# Fitting a nanobody to a hydrophobic site with an acidic rim

The site on this lipocalin-like domain-containing protein from Chryseolinea poses two chemical problems at once. Phenylalanines, leucines and isoleucines form a nonpolar surface, while the surrounding loops and helices carry aspartates and glutamates. A binder has to cover the first while compensating the second for any water it displaces.

Target sequence: MKRILILLLCLACRSLASGQTFNREQIIGTWTCREVAFTEPIEQTPEEMTTVEKTKRGLIGSQFIFQPNGLFLVRLPASAPTEFKELESMNNKMWHIKAKERMVFVGSLDDDLMIINVRSTNGYYYFHIQDSPLALRMERNR

Starting nanobody (VHH): QVQLVESGGGLVQAEGSLRLSCLVSGDISSMFRLGWYRQAPGKQREFVARILPFGFSEYADSVRGRFTISKDNSKKTLYLQMGSLQPEDTAVYYCRLNRRRSYWGQGTQVTVSS

A model of the two together, with the target as the first chain:
Amino acid sequence: MKRILILLLCLACRSLASGQTFNREQIIGTWTCREVAFTEPIEQTPEEMTTVEKTKRGLIGSQFIFQPNGLFLVRLPASAPTEFKELESMNNKMWHIKAKERMVFVGSLDDDLMIINVRSTNGYYYFHIQDSPLALRMERNR
Amino acid sequence: QVQLVESGGGLVQAEGSLRLSCLVSGDISSMFRLGWYRQAPGKQREFVARILPFGFSEYADSVRGRFTISKDNSKKTLYLQMGSLQPEDTAVYYCRLNRRRSYWGQGTQVTVSS
């Protein structure tokens, strides 16, 4: 029964690949930020609490869009503070992945503007923004 | 090509203030991933502060609460407001743009007298 064994090996490979691999297909689509978490303790000063509030207003409800053609878009919520408009400079930049590192890169040929470490925990996806204290809980909207 | 030019260094008394500027010129698409580093005589270059994505800033513990990093995208200028300066802050301060390659300014000397 060599045909059955070959099919089982192919199915096992697909299951392992789909369940444990990080690939381009898993990233393609629209990702909506539902929550902003911080990887470092935040002091309770008025200045830092204002920054936390502005960050939540700028990012909760934002959409990170990874198009199949390799272009990236970000759409900000209407509540976003003006200083968050700078993120729109990433619109129509290229994106790509490094699968082994579980990283997404947004930028140009010579210029990585944003690097995201993609993690999943308890069925939730988190975008850890490199060189920042941010972990964004993201939901994929197919 | 990118150029970084620091200015605003000088001699200042302890507890004084200085504001450093870094003008970014050349072929860049954005003002992300800019920062300040410093090198005291006989020491390795060390991180001071940097602009992070989404409006955040990061500071070395030794300067937190005393220094403030900021930028003006329209002027392509990075700033470091230094307050409560101490003799230990004496160093050459460098602006850095950290992308796929690092770009460094030539540095500006800050000297804090006791």

Numbering is sequential along each chain and follows no antibody scheme. Every gain, loss and neutral result described here is a computational estimate, as is every structure.

Initially, the binder's CDR2 loop covers the nonpolar surface, while CDR1 and CDR3 reach the acidic rim. Each mutant is made from, and compared with, the working design, meaning the best so far. Mutations carry forward only where stated.

## F32M and R33S

In CDR1, F32 rests on target E86 and M90, and R33 forms a salt bridge with target D131. Replacing both is expected to make little difference. M32 and S33 only graze the target, but the binder shifts and its M31 meets target L87, M90 and M114, perhaps offsetting the losses.

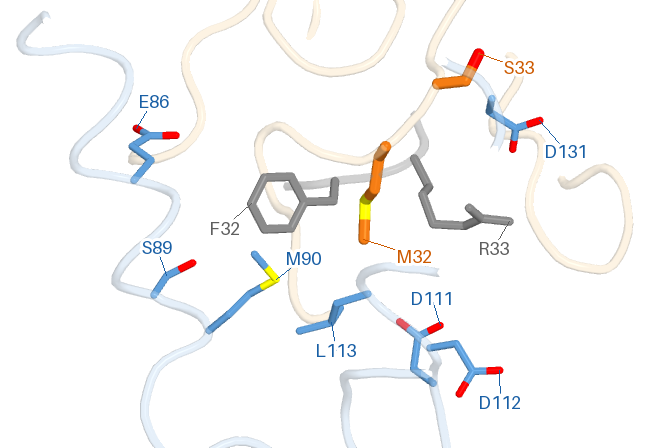
F32M and R33S near target E86, M90 and D131, with old side chains gray, new ones orange and target residues blue. The close-ups each come from a single predicted structure, whose polar contacts are dashed; the text counts only contacts that most of the models share.

## S29K, F54N and F56Y

Binder S29 brushes target K93 and L113. In CDR2, F54 sits among target L59, F64, F84, L87, M114, I129 and L134, while F56 lies against target F38, T51, T55, P133 and L134. The mutant is expected to be a far weaker binder. No reliable pose emerges; placing a polar amide in the nonpolar pocket is one plausible cause.

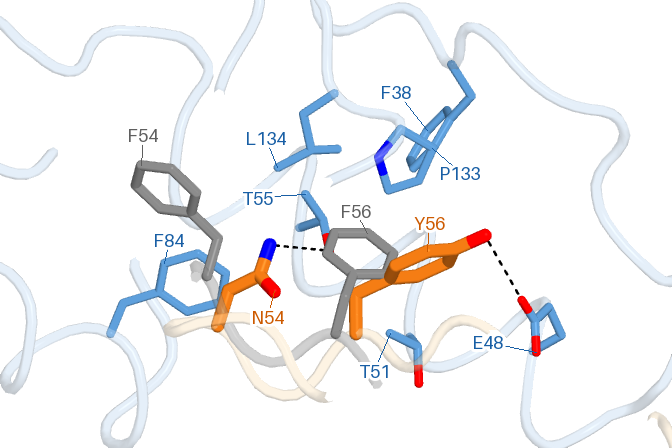
F54N and F56Y with target F38, T55, F84 and L134.

## F32K and F54I

These mutations replace the binder's ring on target E86 and M90 and its ring in the pocket. Together they are expected to hurt greatly, and the binder cannot be placed with confidence. Isoleucine is nonpolar, so the pocket may require aromatic shape as well, although K32 could also be responsible.

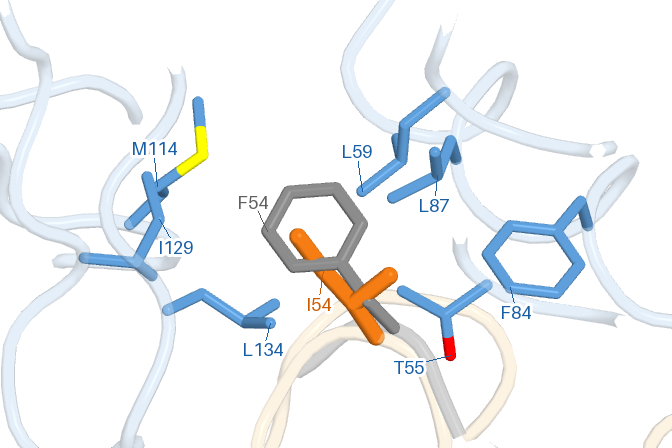
F54I among target L59, F84, L87 and I129.

## F32Y, R33G, F56Y and R100G

Binder F32 and F56, both packed against target helices, gain hydroxyls. Glycines replace R33 and CDR3's R100, which pair with target D131 and D112 respectively. A much weaker binder is expected. There is no trustworthy pose to inspect, but losing two cations beside acidic loops is probably costly.

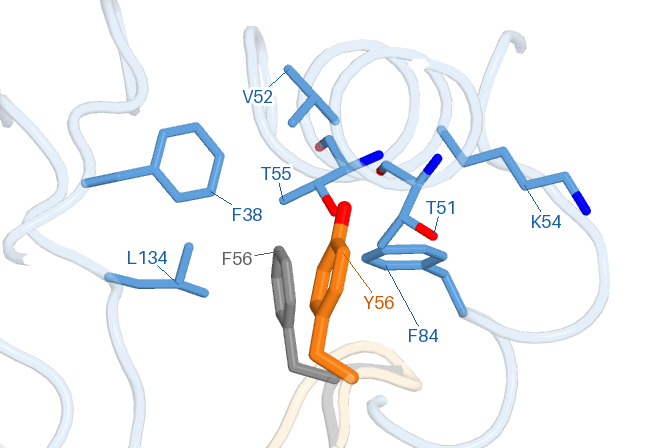
F56Y, laid onto the earlier design's pose, near target F38, T51 and T55.

## S29F, F32Y and L52D

Binder S29 is peripheral, F32 contacts target E86 and M90, and CDR2's L52 leans on target D131 and S132. The expected effect is neutral. Neither new ring holds a contact, but D52 hydrogen-bonds to target S132, and a shifted pose brings other CDR1 residues against the target, which may compensate.

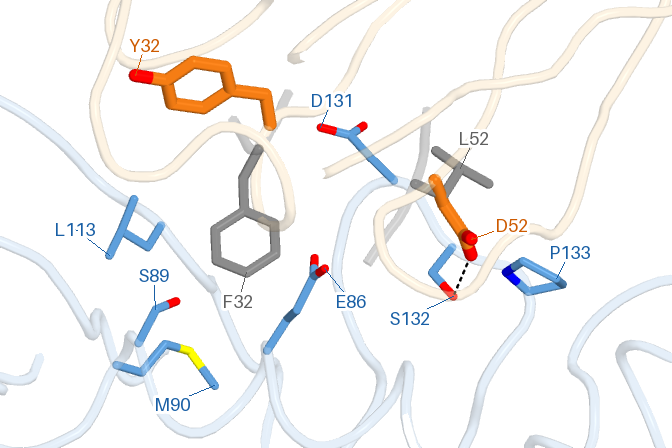
L52D and F32Y with target E86, M90, D131 and S132.

## S30F, L52Y and R100K

Binder S30 skims target S89 and L113, L52 touches target D131 and S132, and R100 engages target D112 and the backbone of S108 and L109. Predicted binding stays about level. K100 keeps the salt bridge, suggesting that either cation can serve. F30 gains packing on target E86 and L87 as binder F32 loses its own, apparently an even trade.

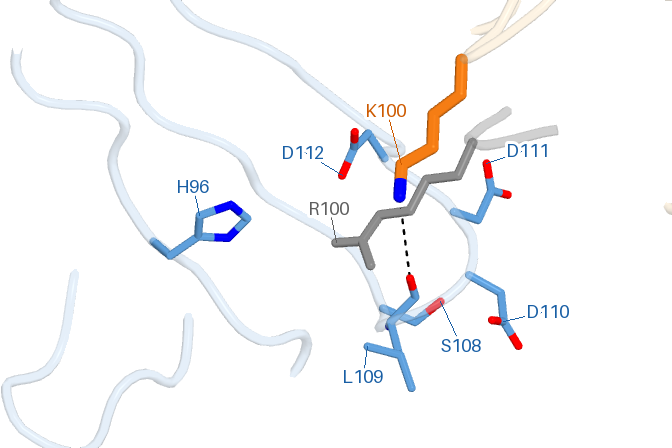
R100K beside target S108, L109 and D112.

## I28Y and E58K

Neither I28 in CDR1 nor E58 in CDR2 has a persistent target contact. The pair of mutations is expected to help, and this becomes the working design. Y28 remains unengaged and K58 only brushes target E40, while binder S30 and M31 take over from F32 on target E86 and M90. Reversing a negative charge near an acidic surface may contribute, but direct contacts explain little.

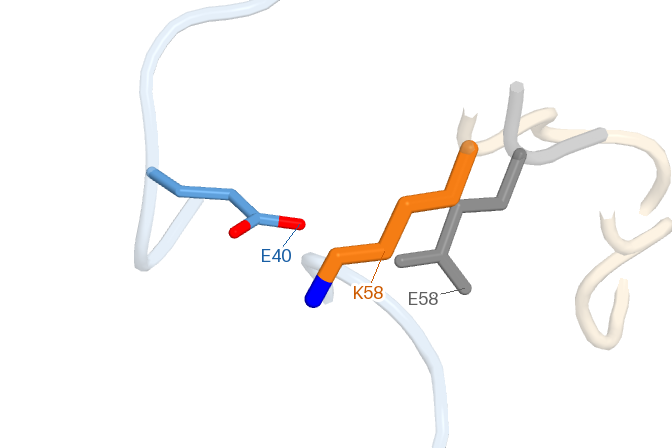
E58K near target E40.

## L52V, F54T and F56Y

Binder L52 contacts target D131 and S132, F54 fills the pocket, and F56 covers the patch around target F38 and T55. Changing all three is expected to hurt severely. The model finds no dependable pose, possibly because threonine is too small and polar to stand in for the pocket ring.

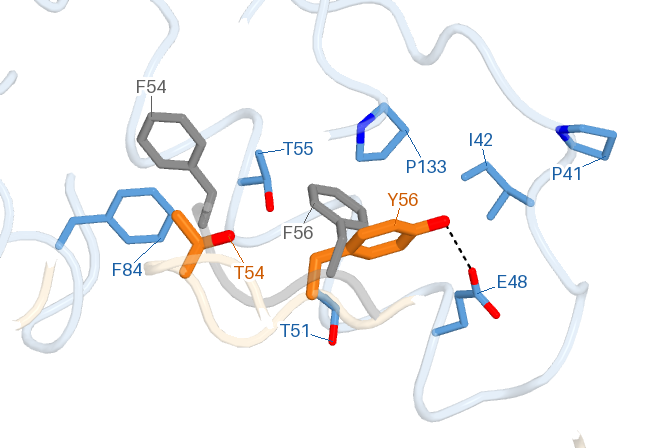
F56Y and F54T with target I42, T51, T55 and F84.

## S29G, S30G, P53A and R99E

Binder S29 makes only glancing contact, S30 hydrogen-bonds to the backbone of target E86, P53 rests on target D131 and S132, and R99 pairs with target D111. This mutant is expected to be a weaker binder. A53 gains a backbone hydrogen bond with target D131, but G30 loses its hold, and E99 puts a carboxylate beside target D111, where repulsion is likely.

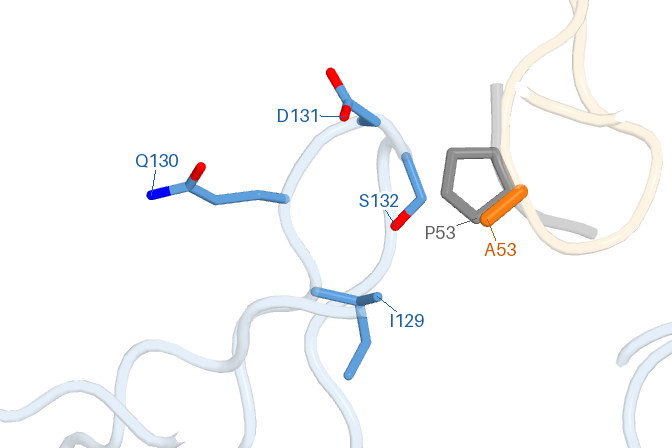
P53A beside target I129, Q130, D131 and S132.

## R33W, F56W, R99Y and R100H

Binder R33, R99 and R100 form salt bridges with target D131, D111 and D112 respectively, and F56 occupies the patch at target F38. The four mutations are expected to hurt badly, leaving no credible pose. Removing three cations probably spoils the charge match, and tryptophan may crowd the patch.

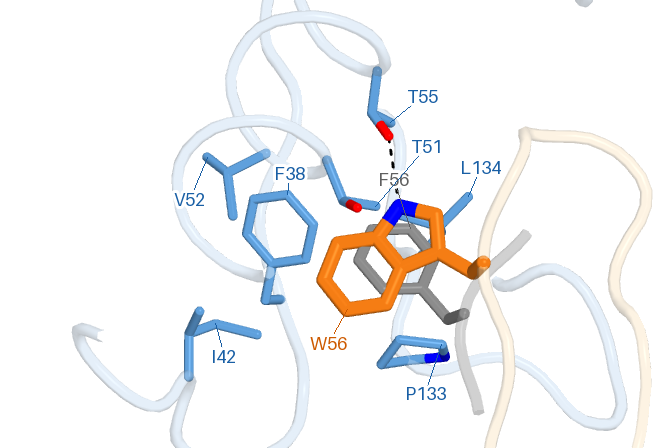
F56W among target F38, I42, T55 and P133.

## F54W and R99Q

Binder F54 touches target L59, F84, L87, I129 and L134, while R99 pairs with target D111. Weaker binding is expected. W54 keeps the same neighbours, whereas Q99 offers target D111 only a hydrogen bond. The lost charge is the likelier cause, though the two effects are not separated.

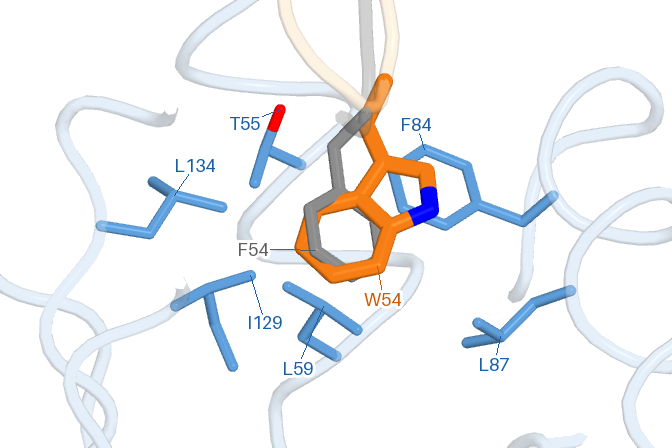
F54W among target L59, F84, L87 and L134.

## S29L and R99F

Binder S29 lightly touches target S89 and L113, and R99 supplies a countercharge to target D111. The substitutions are expected to hurt. F99 lies against target D111 and L113, and CDR1 loses contacts with target E86 and M90. Nonpolar packing seems a poor replacement for the salt bridge.

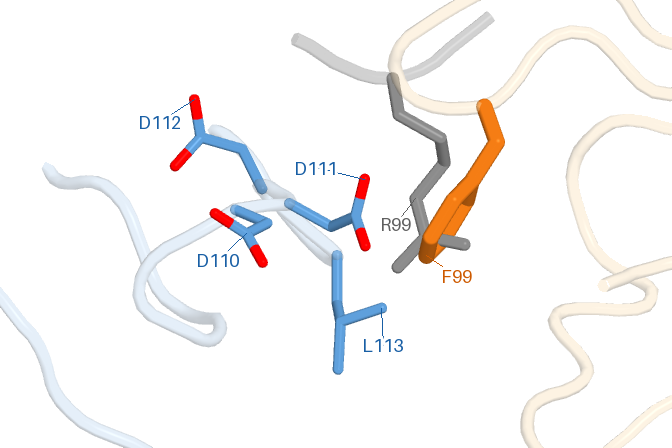
R99F beside target D110, D111, D112 and L113.

## L52W and F54D

Binder L52 sits on target D131 and S132, next to the pocket that holds F54. The mutant is expected to bind far more weakly. No convincing pose is found, consistent with the high cost of burying a carboxylate, although the bulk of W52 may contribute.

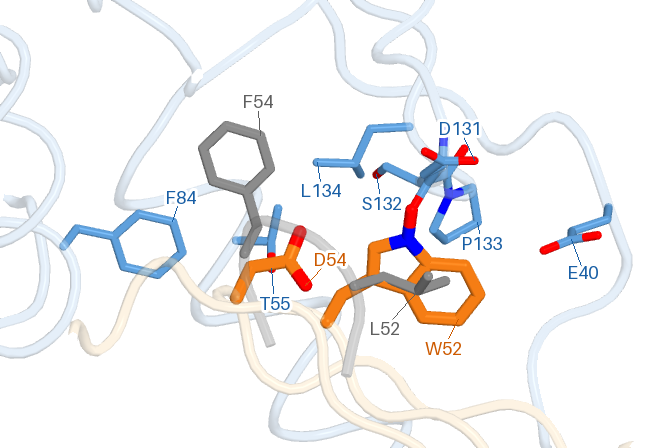
F54D and L52W with target F84, D131, S132 and L134.

## F54W, F56S and K58N

Binder F54 and F56 cover the pocket and the adjoining patch, while K58 just reaches target E40. This combination is expected to be a stronger binder and becomes the working design. The pose shifts: W54 contacts target F84 and L134, and S56 and N58 scarcely touch the target. The gain may come from CDR1, where Y28 now meets target D110 and D111, and S30 hydrogen-bonds to the latter.

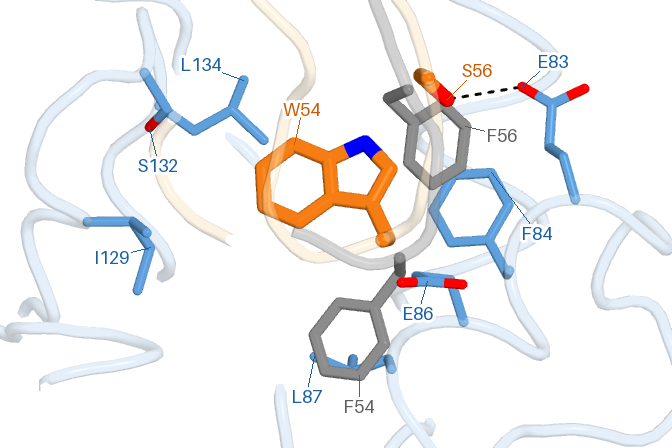
F54W and F56S near target E83, F84 and L134, with the earlier binder laid onto the mutant's pose.

## R50Y, S56F and S102D

In CDR2, R50 forms a salt bridge with target E40 and touches target D131, and S56 grazes target E83 and F84. CDR3's S102 has no lasting contact. The set is expected to hurt. F56 regains target F38, I42 and T51, but Y50 makes a hydrogen bond in place of the salt bridge, and binder Y28 and S30 leave the acidic loop. Those losses may outweigh the restored ring.

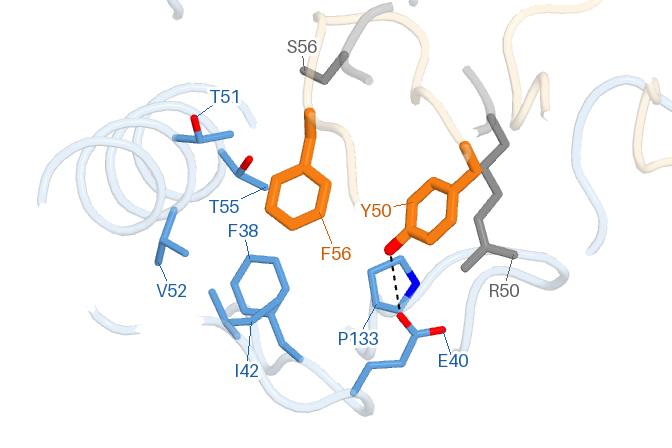
S56F and R50Y with target F38, E40, I42 and T51.

## M31L, L52D, W54F and S56F

Binder M31 now lacks a stable contact, L52 touches target S132 and P133, W54 rests on target F84 and L134, and S56 is hardly engaged. These mutations are expected to help, and all four enter the working design.

In a shifted pose, L31 meets target M90 and L113, D52 hydrogen-bonds to target S132, F54 contacts target F84, L87 and L134, and F56 again covers its whole patch. Broader nonpolar burial is a plausible reason, though no single mutation can take the credit.

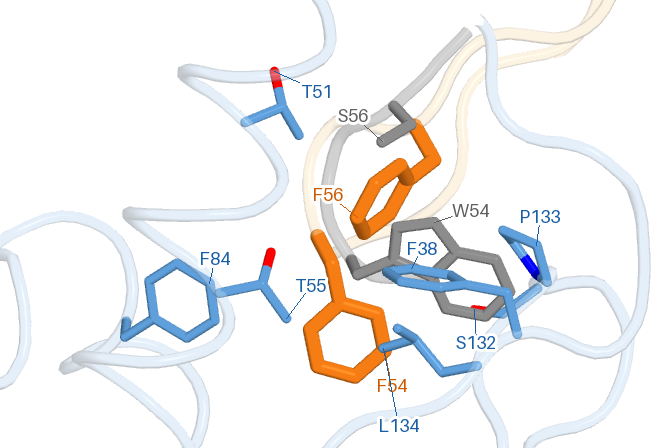
W54F and S56F near target F38, T55, F84 and L134, with the earlier binder laid onto the mutant's pose.

## L34M and R50Y

CDR1's L34 makes no sustained target contact, and binder R50 now only brushes target E40. The mutant is expected to be a far weaker binder. Y50 hydrogen-bonds to target E40, but binder R33 and R99 lose their hydrogen bonds to the backbone of target D112. Both mutants carrying R50Y fare poorly, suggesting that the charge matters, although the contacts hardly explain so large a drop.

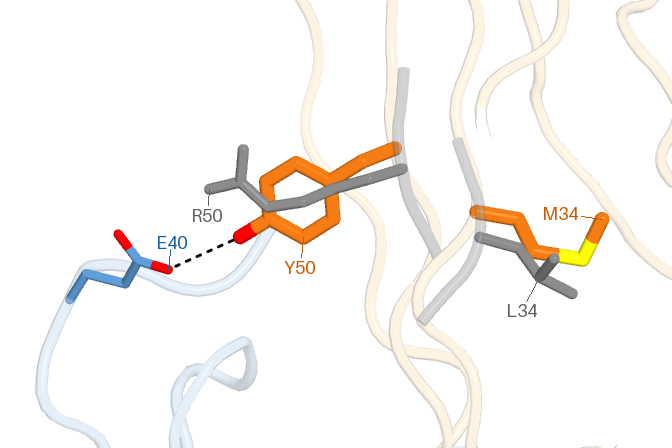
R50Y and L34M with target E40.

## L34M and N98R

Binder L34 is again unengaged, and CDR3's N98 barely reaches target D131. This pair is expected to help, and both mutations are kept. M34 still has no steady target partner, whereas R98 hydrogen-bonds to target Q130 and forms a salt bridge with D131. Binder F56 and S57 also gain contacts with target E48. The new ion pair is a likely contributor, though N98R is never tested alone.

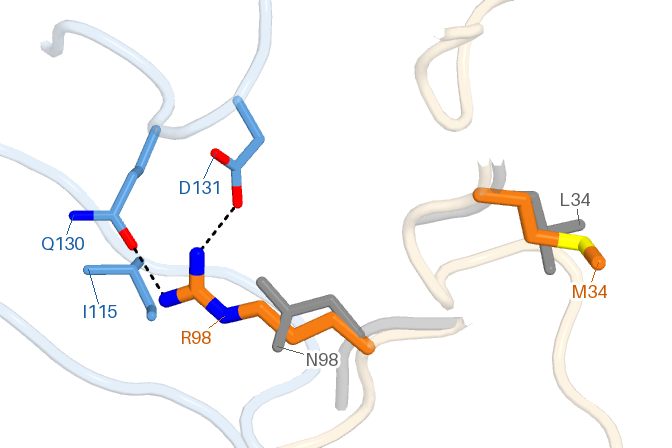
N98R and L34M with target I115, Q130 and D131.

## What the predictions favor

The best design overall carries I28Y, M31L, L34M, L52D, E58N and N98R. It is expected to be a far stronger binder than the starting nanobody, and its interface is predicted with confidence.

Final sequence: QVQLVESGGGLVQAEGSLRLSCLVSGDYSSLFRMGWYRQAPGKQREFVARIDPFGFSNYADSVRGRFTISKDNSKKTLYLQMGSLQPEDTAVYYCRLRRRRSYWGQGTQVTVSS

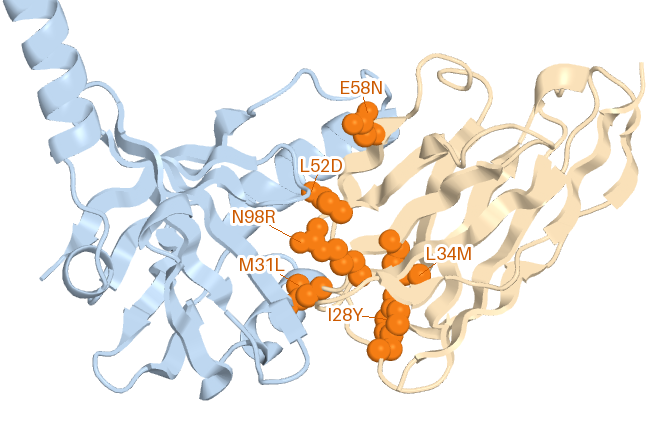
The final complex, with the target pale blue, the binder pale orange and side chains that differ from the start as orange spheres.

The predictions favor an aromatic ring at binder position 54, against target F84, L87 and L134. Phenylalanine or tryptophan fits, whereas every mutant with a nonaromatic residue there loses its pose, always alongside other mutations. At binder position 56, phenylalanine covers the patch around target F38, T55 and P133. Serine is accommodated in a different pose, but tyrosine and tryptophan appear only in mutants predicted to be far weaker.

Around this core, the predictions favor cations: binder R33 and R98 facing target D131, R99 facing target D111, and arginine or lysine at 100 facing target D112. Every mutant that replaces binder R99 or R50 fares worse, while R33 seems more dispensable. Binder L31 adds nonpolar contact with target M90 and L113, and the small polar S30, D52 and S57 hydrogen-bond to target E86, S132 and E48 respectively. The changes to avoid, on these estimates, are polar side chains in the pocket, an acid opposite target D111, and the removal of several positive charges at once.